# Substitutions in an antibody Fv against a bacterial ABM domain-containing protein

Target, a bacterial ABM domain-containing protein: MSIWVILKSQVKSEKYDDLMGFLEKNLPRVRSFPGCFGVSVQRSSDDRTMLFQERWLSRSHHESYLESISQNGVMEALAGFLEKPPEILYLEDVDI

Starting Fv, with heavy and light chains each numbered sequentially: VH: DVQLQESGPGLVKPSQSLSLTCSVTGYSRDTLVKDNWIRQFPGNKLEWMGYIDYRGKIGYNPSLKNRVSITRDTSKNQFFLKLNSVTAEDTARYYCTRSWFGFAYWGQGTLVTVSA VL: DIVMTQSQKFMSTSVGDRVSITCKASQNIGTRVAWYQQKPGQSPKLLIYSASIRYTGVPDRFTGSGSGTDFTLTINNMKSEDLADYFCQQYYSLPWTFGAGTKLELK

Predicted starting complex, target first:
């Protein structure tokens, strides 16, 4: 059963535009990674919170993606834009 | 605003087990982090002992030769160190830490002395 | 195990100076290096990760540089509150390992 993955991030002051440039280059990689069904990105009105809403085939597929970007330096580059480690939630649909 | 605090006995006899608790406060549930134990010997040498990560995956320093175990209780936001068969060489200040890239959060450290 | 060597145990400096602390890895570790500051009676504090990225809240007078095997922490415009022990640490491969430290002292 596919899952939602929600990442909630706090963006460093004055880094929002730089982060947008970084994401424009890197989101296609996420969207094409095995098991990714899609990624949408939302921001708070003050540009300090960024939410990544992702659909994945399974938690293990998403963890494989995280391992890949941890090894290739993309995760470290992302960390440079953020105040602290992202919060992460793995969620299932509720049939209601 | 994440804070870590070590607790446990400050004196342990040789051949017994050292047991420490790290209590984590502040909002940090479900984050992409590793929770670690690091010790600092007299003379300031730092040694990473092991971690438990957000998935529950564990890694240990091989130098501890299977004497170490790290566990956690996520309901209490705590993780634990057990070090078996201690000797005077295990006398150190023990820190719990939280890392993503580098050890960003440290407890105050607790001194553990191994003495007869 | 990867050995992290800080060849200078002590460095004498003055307020206002530019200070460079070096660390050498026993093998190529890319940029997987962190630097820590430790003052007497305190826990270490993360300054730099990824060889050159300042941790949140670290003053911009602290800069890190290097890749491969040779790494440098530079303090520009040294202040009295910067007197401390400084450690490098690799996170390229387990076990994570630290340098032996460099103590900054006033001349």
């Amino acid at each position: 059963m596919s899952i939602w993955v929600i990442l909630k991030s706090q963006v460093k002051s004055e880094k929002y535009d730089d982060l947008m440039g970084f994401l424009e280059k890197n989101l296609p990689r996420v969207r094409s990674f095995p098991g990714c069904f899609g990624v949408s990105v939302q921001r708070s009105s003050d540009d300090r919170t960024m939410l990544f809403q992702e659909r994945w085939l399974s938690r293990s597929h998403h963890e494989s993606y995280l391992e890949s970007i941890s090894q290739n330096g993309v995760m470290e580059a992302l960390a440079g834009f953020l105040e602290k480690p992202p919060e992460i939630l793995y969620l299932e649909d509720v049939d209601i | 605003d994440v804070q870590l605090q070590e607790s446990g006995p400050g004196l342990v006899k040789p051949s017994q087990s050292l047991s420490l608790t790290c209590s984590v406060t502040g909002y940090s549930r479900d984050t992409l982090v590793k929770d670690n134990w690091i010790r600092q010997f007299p003379g300031n040498k730092l040694e990473w002992m092991g971690y438990i990560d957000y998935r529950g995956k564990i890694g240990y320093n091989p130098s501890l030769k299977n004497r170490v175990s790290i566990t956690r209780d996520t309901s209490k936001n705590q993780f634990f160190l057990k070090l078996n068969s201690v000797t005077a060489e295990d006398t150190a200040r023990y820190y719990c830490t939280r890392s993503w890239f580098g050890f960003a959060y440290w407890g105050q450290g607790t001194l553990v002395t191994v003495s007869a | 195990d990867i050995v992290m060597t800080q060849s200078q145990k002590f460095m004498s400096t003055s307020v206002g100076d530019r200070v460079s602390i070096t660390c050498k890895a026993s093998q190529n570790i890319g940029t997987r290096v962190a630097w820590y500051q430790q003052k007497p009676g305190q826990s270490p504090k993360l300054l730099i990760y990824s060889a050159s990225i300042r941790y949140t809240g670290v003053p911009d007078r602290f800069t890190g540089s290097g890749s491969g095997t040779d790494f440098t922490l530079t303090i520009n415009n040294m202040k009295s509150e910067d007197l401390a022990d400084y450690f490098c640490q690799q996170y390229y491969s387990l076990p994570w390992t630290f340098g032996a430290g460099t103590k900054l002292e006033l001349k």

All structures and outcomes here are computed predictions, and none has been tested by experiment.

## Round 1

Heavy T31F replaces a CDR-H1 threonine that rests against target Glu87, and heavy Y54R replaces a CDR-H2 tyrosine lying on target Leu66. Relative to the reference, here the starting design, the pair is predicted to disfavor complex formation and is dropped.

Heavy Phe31 reaches a hydrophobic patch that includes target Leu7, Leu66 and Met75, but CDR-H1 loses its backbone hydrogen bonds to target Pro86 and Ile88. Heavy Arg54 finds no lasting partner. The new packing probably cannot repay these losses.

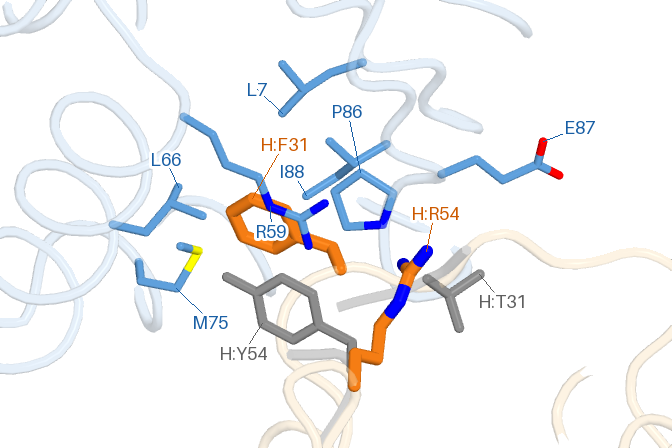
Heavy T31F and Y54R, with old side chains in gray, new ones in orange, and target residues including Leu66, Met75 and Glu87 in blue. Each close-up shows one of several predicted models, with close polar atoms joined by dashes; the discussion ignores those that don't recur across predictions.

## Round 2

Heavy D30Y and L32I alter the CDR-H1 residues whose backbones bond to target Ile88 and Pro86, respectively. The leucine also packs against both. With these in place, the binder is predicted to match the reference, which stays unchanged.

Both hydrogen bonds survive, plausibly because they need no particular side chain. Heavy Tyr30 adds contact with target Leu89, while heavy Ile32 stops packing against target Pro86, so small effects may cancel.

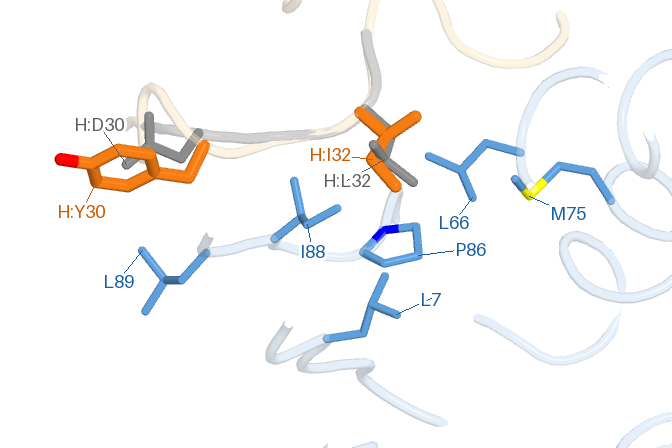
Heavy L32I and D30Y with target Pro86, Ile88 and Leu89.

## Round 3

Heavy R55K changes a CDR-H2 arginine that leans on target Glu63, and light S50H changes a CDR-L2 serine that grazes target Glu76. When they are introduced into the reference, predicted binding holds steady, and neither is kept.

Heavy Lys55 preserves the positive charge and the contact, which may explain its tolerance. Light His50 sits more fully against target Glu76, without evident benefit.

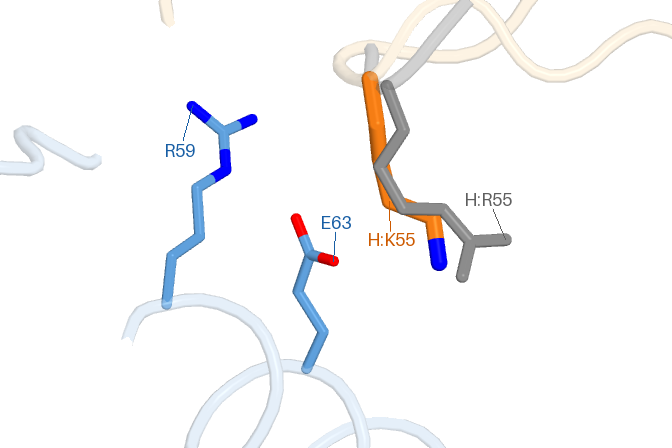
Heavy R55K with target Arg59 and Glu63.

## Round 4

Heavy L32Y enlarges the leucine beside target Pro86 and Ile88. Light Y49L removes a framework tyrosine that touches target Ala79 and hydrogen-bonds to its backbone. The variant is expected to engage the target less strongly than the reference does, and is set aside.

Heavy Tyr32 reaches target Leu66 and Met75 and bonds to target Ser70, but gives up the backbone bond to target Pro86. Light Leu49, shorter and without a hydroxyl, loses steady contact. Either loss could account for the decline.

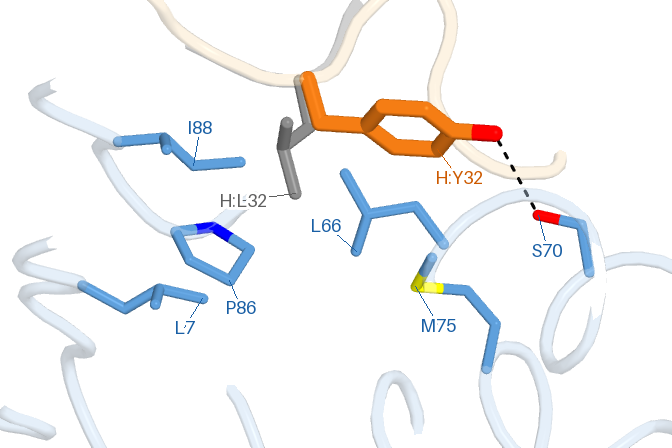
Heavy L32Y with target Leu66, Ser70, Met75 and Pro86.

## Round 5

Heavy L32D puts a carboxylate where leucine meets target Pro86 and Ile88. Light R32L removes a CDR-L1 arginine that forms a salt bridge with target Glu76 and bonds to the backbone of target Ser70 and Gln71. Relative to the reference, the pair is predicted to be highly detrimental to binding and is discarded.

The variant cannot be placed reliably on the target. Burying a charge among nonpolar residues and removing a salt bridge are both plausible causes.

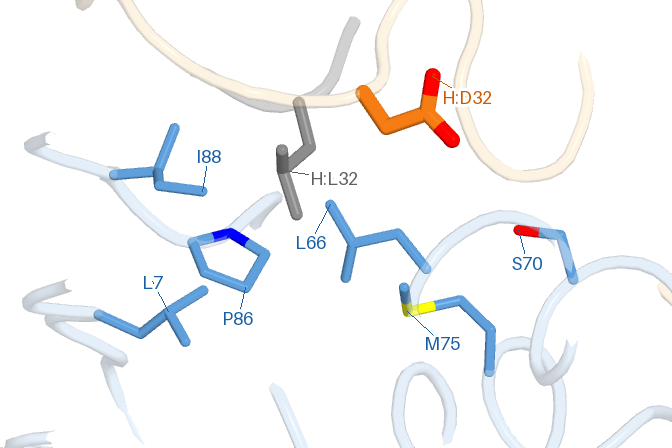
Heavy L32D, superimposed on the reference pose, with target Met75, Pro86 and Ile88.

## Round 6

Heavy W100F and F103R both lie in CDR-H3. The tryptophan covers target Met75, Ala79, Leu82, Pro85 and Pro86, whereas the phenylalanine makes no consistent contact. Relative to the reference, the pair is predicted to favor complex formation, and this variant becomes the reference.

Heavy Phe100 keeps a ring against target Ala79 and both prolines, and also meets target Lys84. Heavy Arg103 bonds to the backbone of target Ala79 and Leu82, near the end of a helix, where exposed carbonyls typically suit a guanidinium group. That may outweigh repulsion from nearby target Lys12, although neither substitution is tested alone.

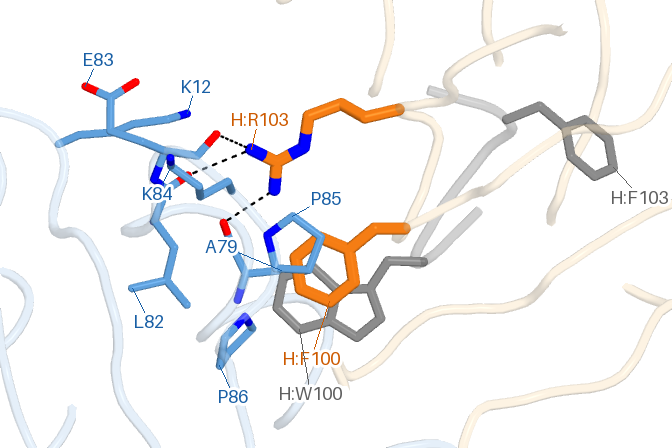
Heavy W100F and F103R with target Lys12, Ala79, Leu82, Pro85 and Pro86.

## Round 7

Heavy Y54V removes the ring on target Leu66, and heavy F100I removes the one on target Ala79, Lys84, Pro85 and Pro86. With both in place, the binder is predicted to fall far short of the reference, which is retained.

No dependable complex emerges. These smaller, beta-branched side chains probably cannot supply the broad surface of a ring, but their separate costs are unknown.

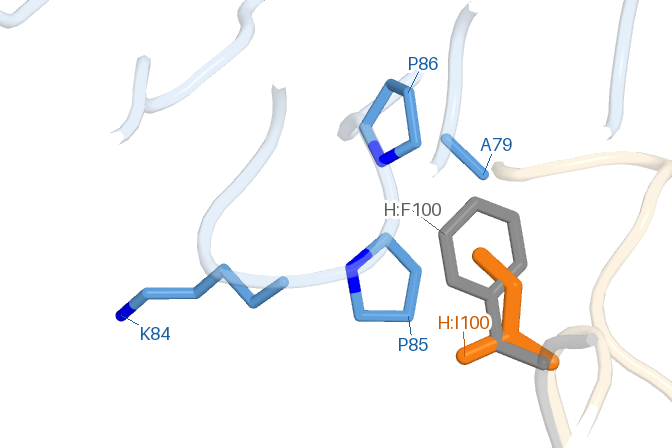
Heavy F100I, overlaid on the reference pose, with target Ala79, Lys84, Pro85 and Pro86.

## Round 8

Heavy F100L puts leucine in place of the ring beside target Pro85 and Pro86. Light Y49R replaces the framework tyrosine, which in the current reference hydrogen-bonds to target Lys12. When these are introduced, predicted binding declines sharply, and both are dropped.

The binder's position is too uncertain to assign contacts. Aromatic faces pack well against proline, which leucine may fail to mimic, and light Arg49 could repel target Lys12.

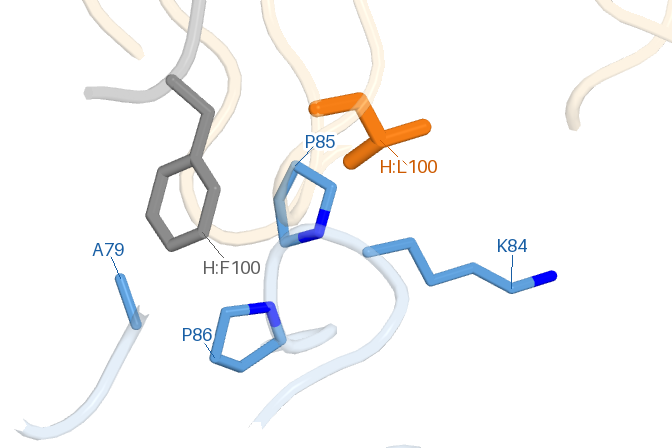
Heavy F100L, placed in the reference pose, with target Ala79, Lys84, Pro85 and Pro86.

## Round 9

Heavy L32M and F100Q change two residues that both touch target Pro86, one from CDR-H1 and one from CDR-H3. The variant is expected to engage the target much less strongly than the reference does, and is not kept.

Again there is no reliable arrangement. Polar glutamine seems poorly suited to the target's prolines, and flexible methionine may add a cost of its own.

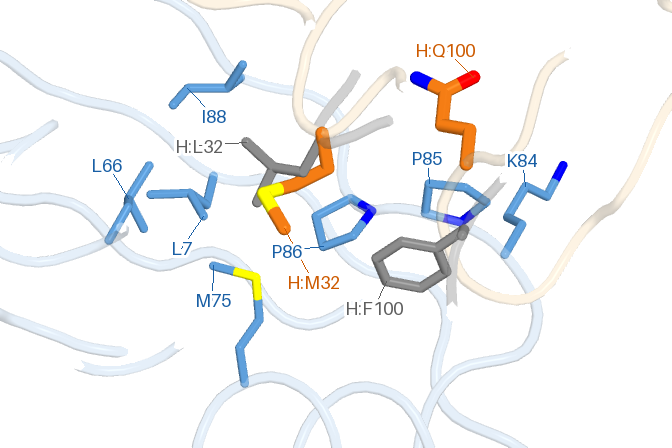
Heavy L32M and F100Q, superimposed on the reference pose, with target Met75, Pro85, Pro86 and Ile88.

## Round 10

Heavy R55L removes an arginine that touches target Glu63 and now also forms a salt bridge with target Glu67. Light Y91W enlarges a CDR-L3 tyrosine that by now only brushes target Glu76. Relative to the reference, the pair is predicted to be highly beneficial for binding, and both are carried forward.

Heavy Leu55 still lies against target Glu63, and light Trp91 packs against target Glu76. CDR-H1 also shifts register: the backbone bonds to target Ile88 and Pro86 pass from heavy Asp30 and Leu32 to heavy Arg29 and Thr31. The larger ring or the reseated loop may explain the gain, which comes despite the lost salt bridge and cannot be assigned to one substitution.

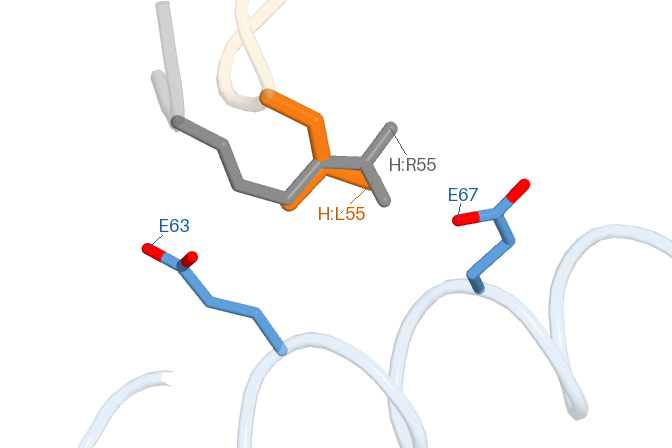
Heavy R55L with target Glu63 and Glu67.

## Round 11

Heavy D30P changes an aspartate that now rests on target Pro85, and heavy Y54F takes the hydroxyl off the ring at target Leu66. With these in place, the binder is predicted to outperform the reference and replaces it.

Heavy Phe54 contacts target Met75 as well as Leu66, consistent with a nonpolar ring suiting this patch. Heavy Pro30 only skims the target, but heavy Tyr27 gains a bond to the backbone of target Pro85. Proline may steady the shifted loop, where position 30 no longer pairs with the target backbone.

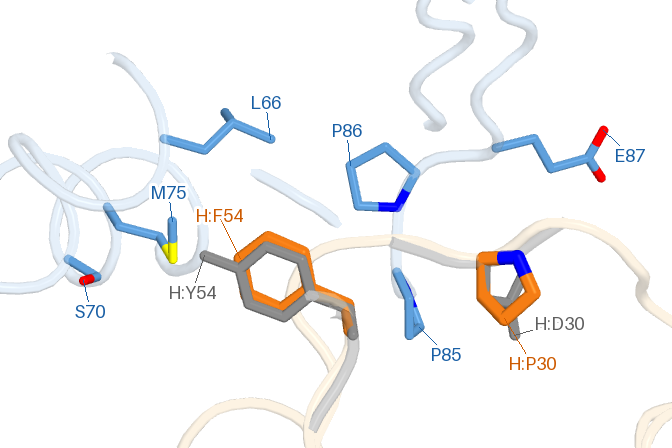
Heavy Y54F and D30P with target Leu66, Met75, Pro85 and Glu87.

## Round 12

Heavy F54I replaces the ring on target Leu66 and Met75, and light Y49M removes the hydroxyl that bonds to target Lys12. When they are introduced into the reference, computed binding declines steeply, so neither is retained.

The variant has no trustworthy placement. As with valine in round 7, hydrophobicity without a ring may be insufficient at heavy position 54, though losing the light tyrosine could matter as much.

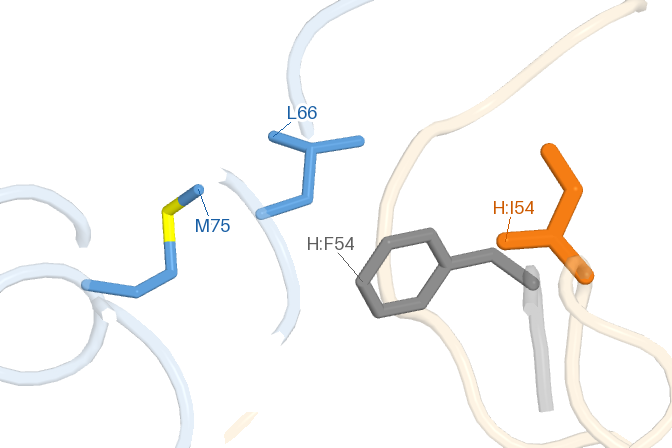
Heavy F54I with target Leu66 and Met75.

## Round 13

Heavy K57Y removes a CDR-H2 lysine that forms a salt bridge with target Glu67. Heavy R103M removes the arginine bonded to the backbone of target Ala79 and Leu82. The variant is predicted to engage the target far less strongly than the reference does, and is discarded.

Its contacts cannot be read with confidence. Tyrosine cannot form the salt bridge and the methionine side chain cannot donate hydrogen bonds, which probably outweighs any relief of repulsion from target Lys12.

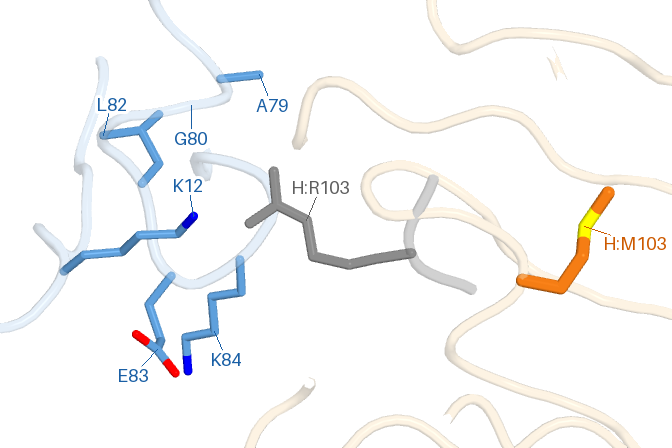
Heavy R103M, overlaid on the reference pose, with target Lys12, Ala79 and Leu82.

## Round 14

Heavy V33W enlarges a CDR-H1 valine on target Pro85, and light I53E adds a charge at a CDR-L2 position just touching target Lys12. Relative to the reference, the pair is expected to be detrimental to binding and is dropped.

Heavy Trp33 makes no steady contact, perhaps because it is too bulky for the valine's space. Light Glu53 remains at the margin of target Lys12 and forms no salt bridge.

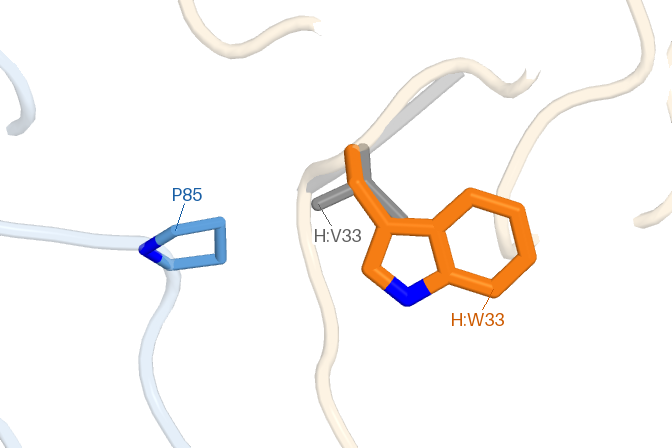
Heavy V33W with target Pro85.

## Round 15

Heavy L32R changes the leucine now lying against target Met75 and Pro86. Heavy Y105W enlarges a CDR-H3 tyrosine that grazes target Lys84 and Pro85. With both in place, the binder is predicted to underperform the reference, which stands.

Heavy Arg32 keeps the same neighbors and heavy Trp105 settles against target Pro85, so the contacts alone do not explain the decline. A charge in nonpolar surroundings is one possible cost.

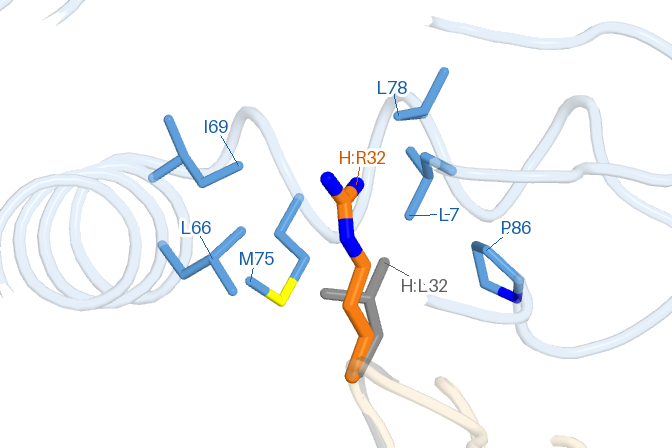
Heavy L32R with target Leu66, Met75, Leu78 and Pro86.

## The final design and what the target favors

The best design is the round 11 variant, predicted to bind far better than the start. It carries heavy D30P, Y54F, R55L, W100F and F103R, with light Y91W.

Final Fv: VH: DVQLQESGPGLVKPSQSLSLTCSVTGYSRPTLVKDNWIRQFPGNKLEWMGYIDFLGKIGYNPSLKNRVSITRDTSKNQFFLKLNSVTAEDTARYYCTRSFFGRAYWGQGTLVTVSA VL: DIVMTQSQKFMSTSVGDRVSITCKASQNIGTRVAWYQQKPGQSPKLLIYSASIRYTGVPDRFTGSGSGTDFTLTINNMKSEDLADYFCQQWYSLPWTFGAGTKLELK

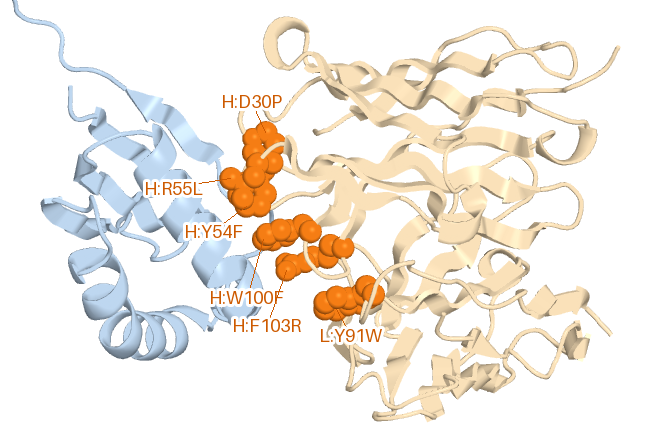
The whole final complex, with the target in pale blue, the binder in pale orange and side chains that differ from the start as orange spheres.

The predictions favor backbone pairing beside a nonpolar core, although paired substitutions make each single-position preference an inference. Heavy Arg29 and Thr31 bond to the backbone of target Ile88 and Pro86, with proline accommodated between them. Compact aliphatic residues suit heavy positions 32 and 33. Aromatic rings suit heavy 54, on target Leu66 and Met75, and heavy 100, on target Pro85 and Pro86, while the unvaried heavy Phe101 covers target Met75 and Ala79. Leucine at heavy 55 and tryptophan at light 91 are favored together.

Around this core, the predictions favor keeping the polar partners: heavy Arg103 for the backbone of target Ala79 and Leu82, heavy Lys57 for target Glu67, light Arg32 for target Glu76, and light Tyr49 for target Lys12. They argue against charge at heavy 32, large rings at heavy 31 to 33, nonaromatic residues at heavy 54, heavy 100 or light 49, and extra packing bought at the expense of the CDR-H1 backbone bonds.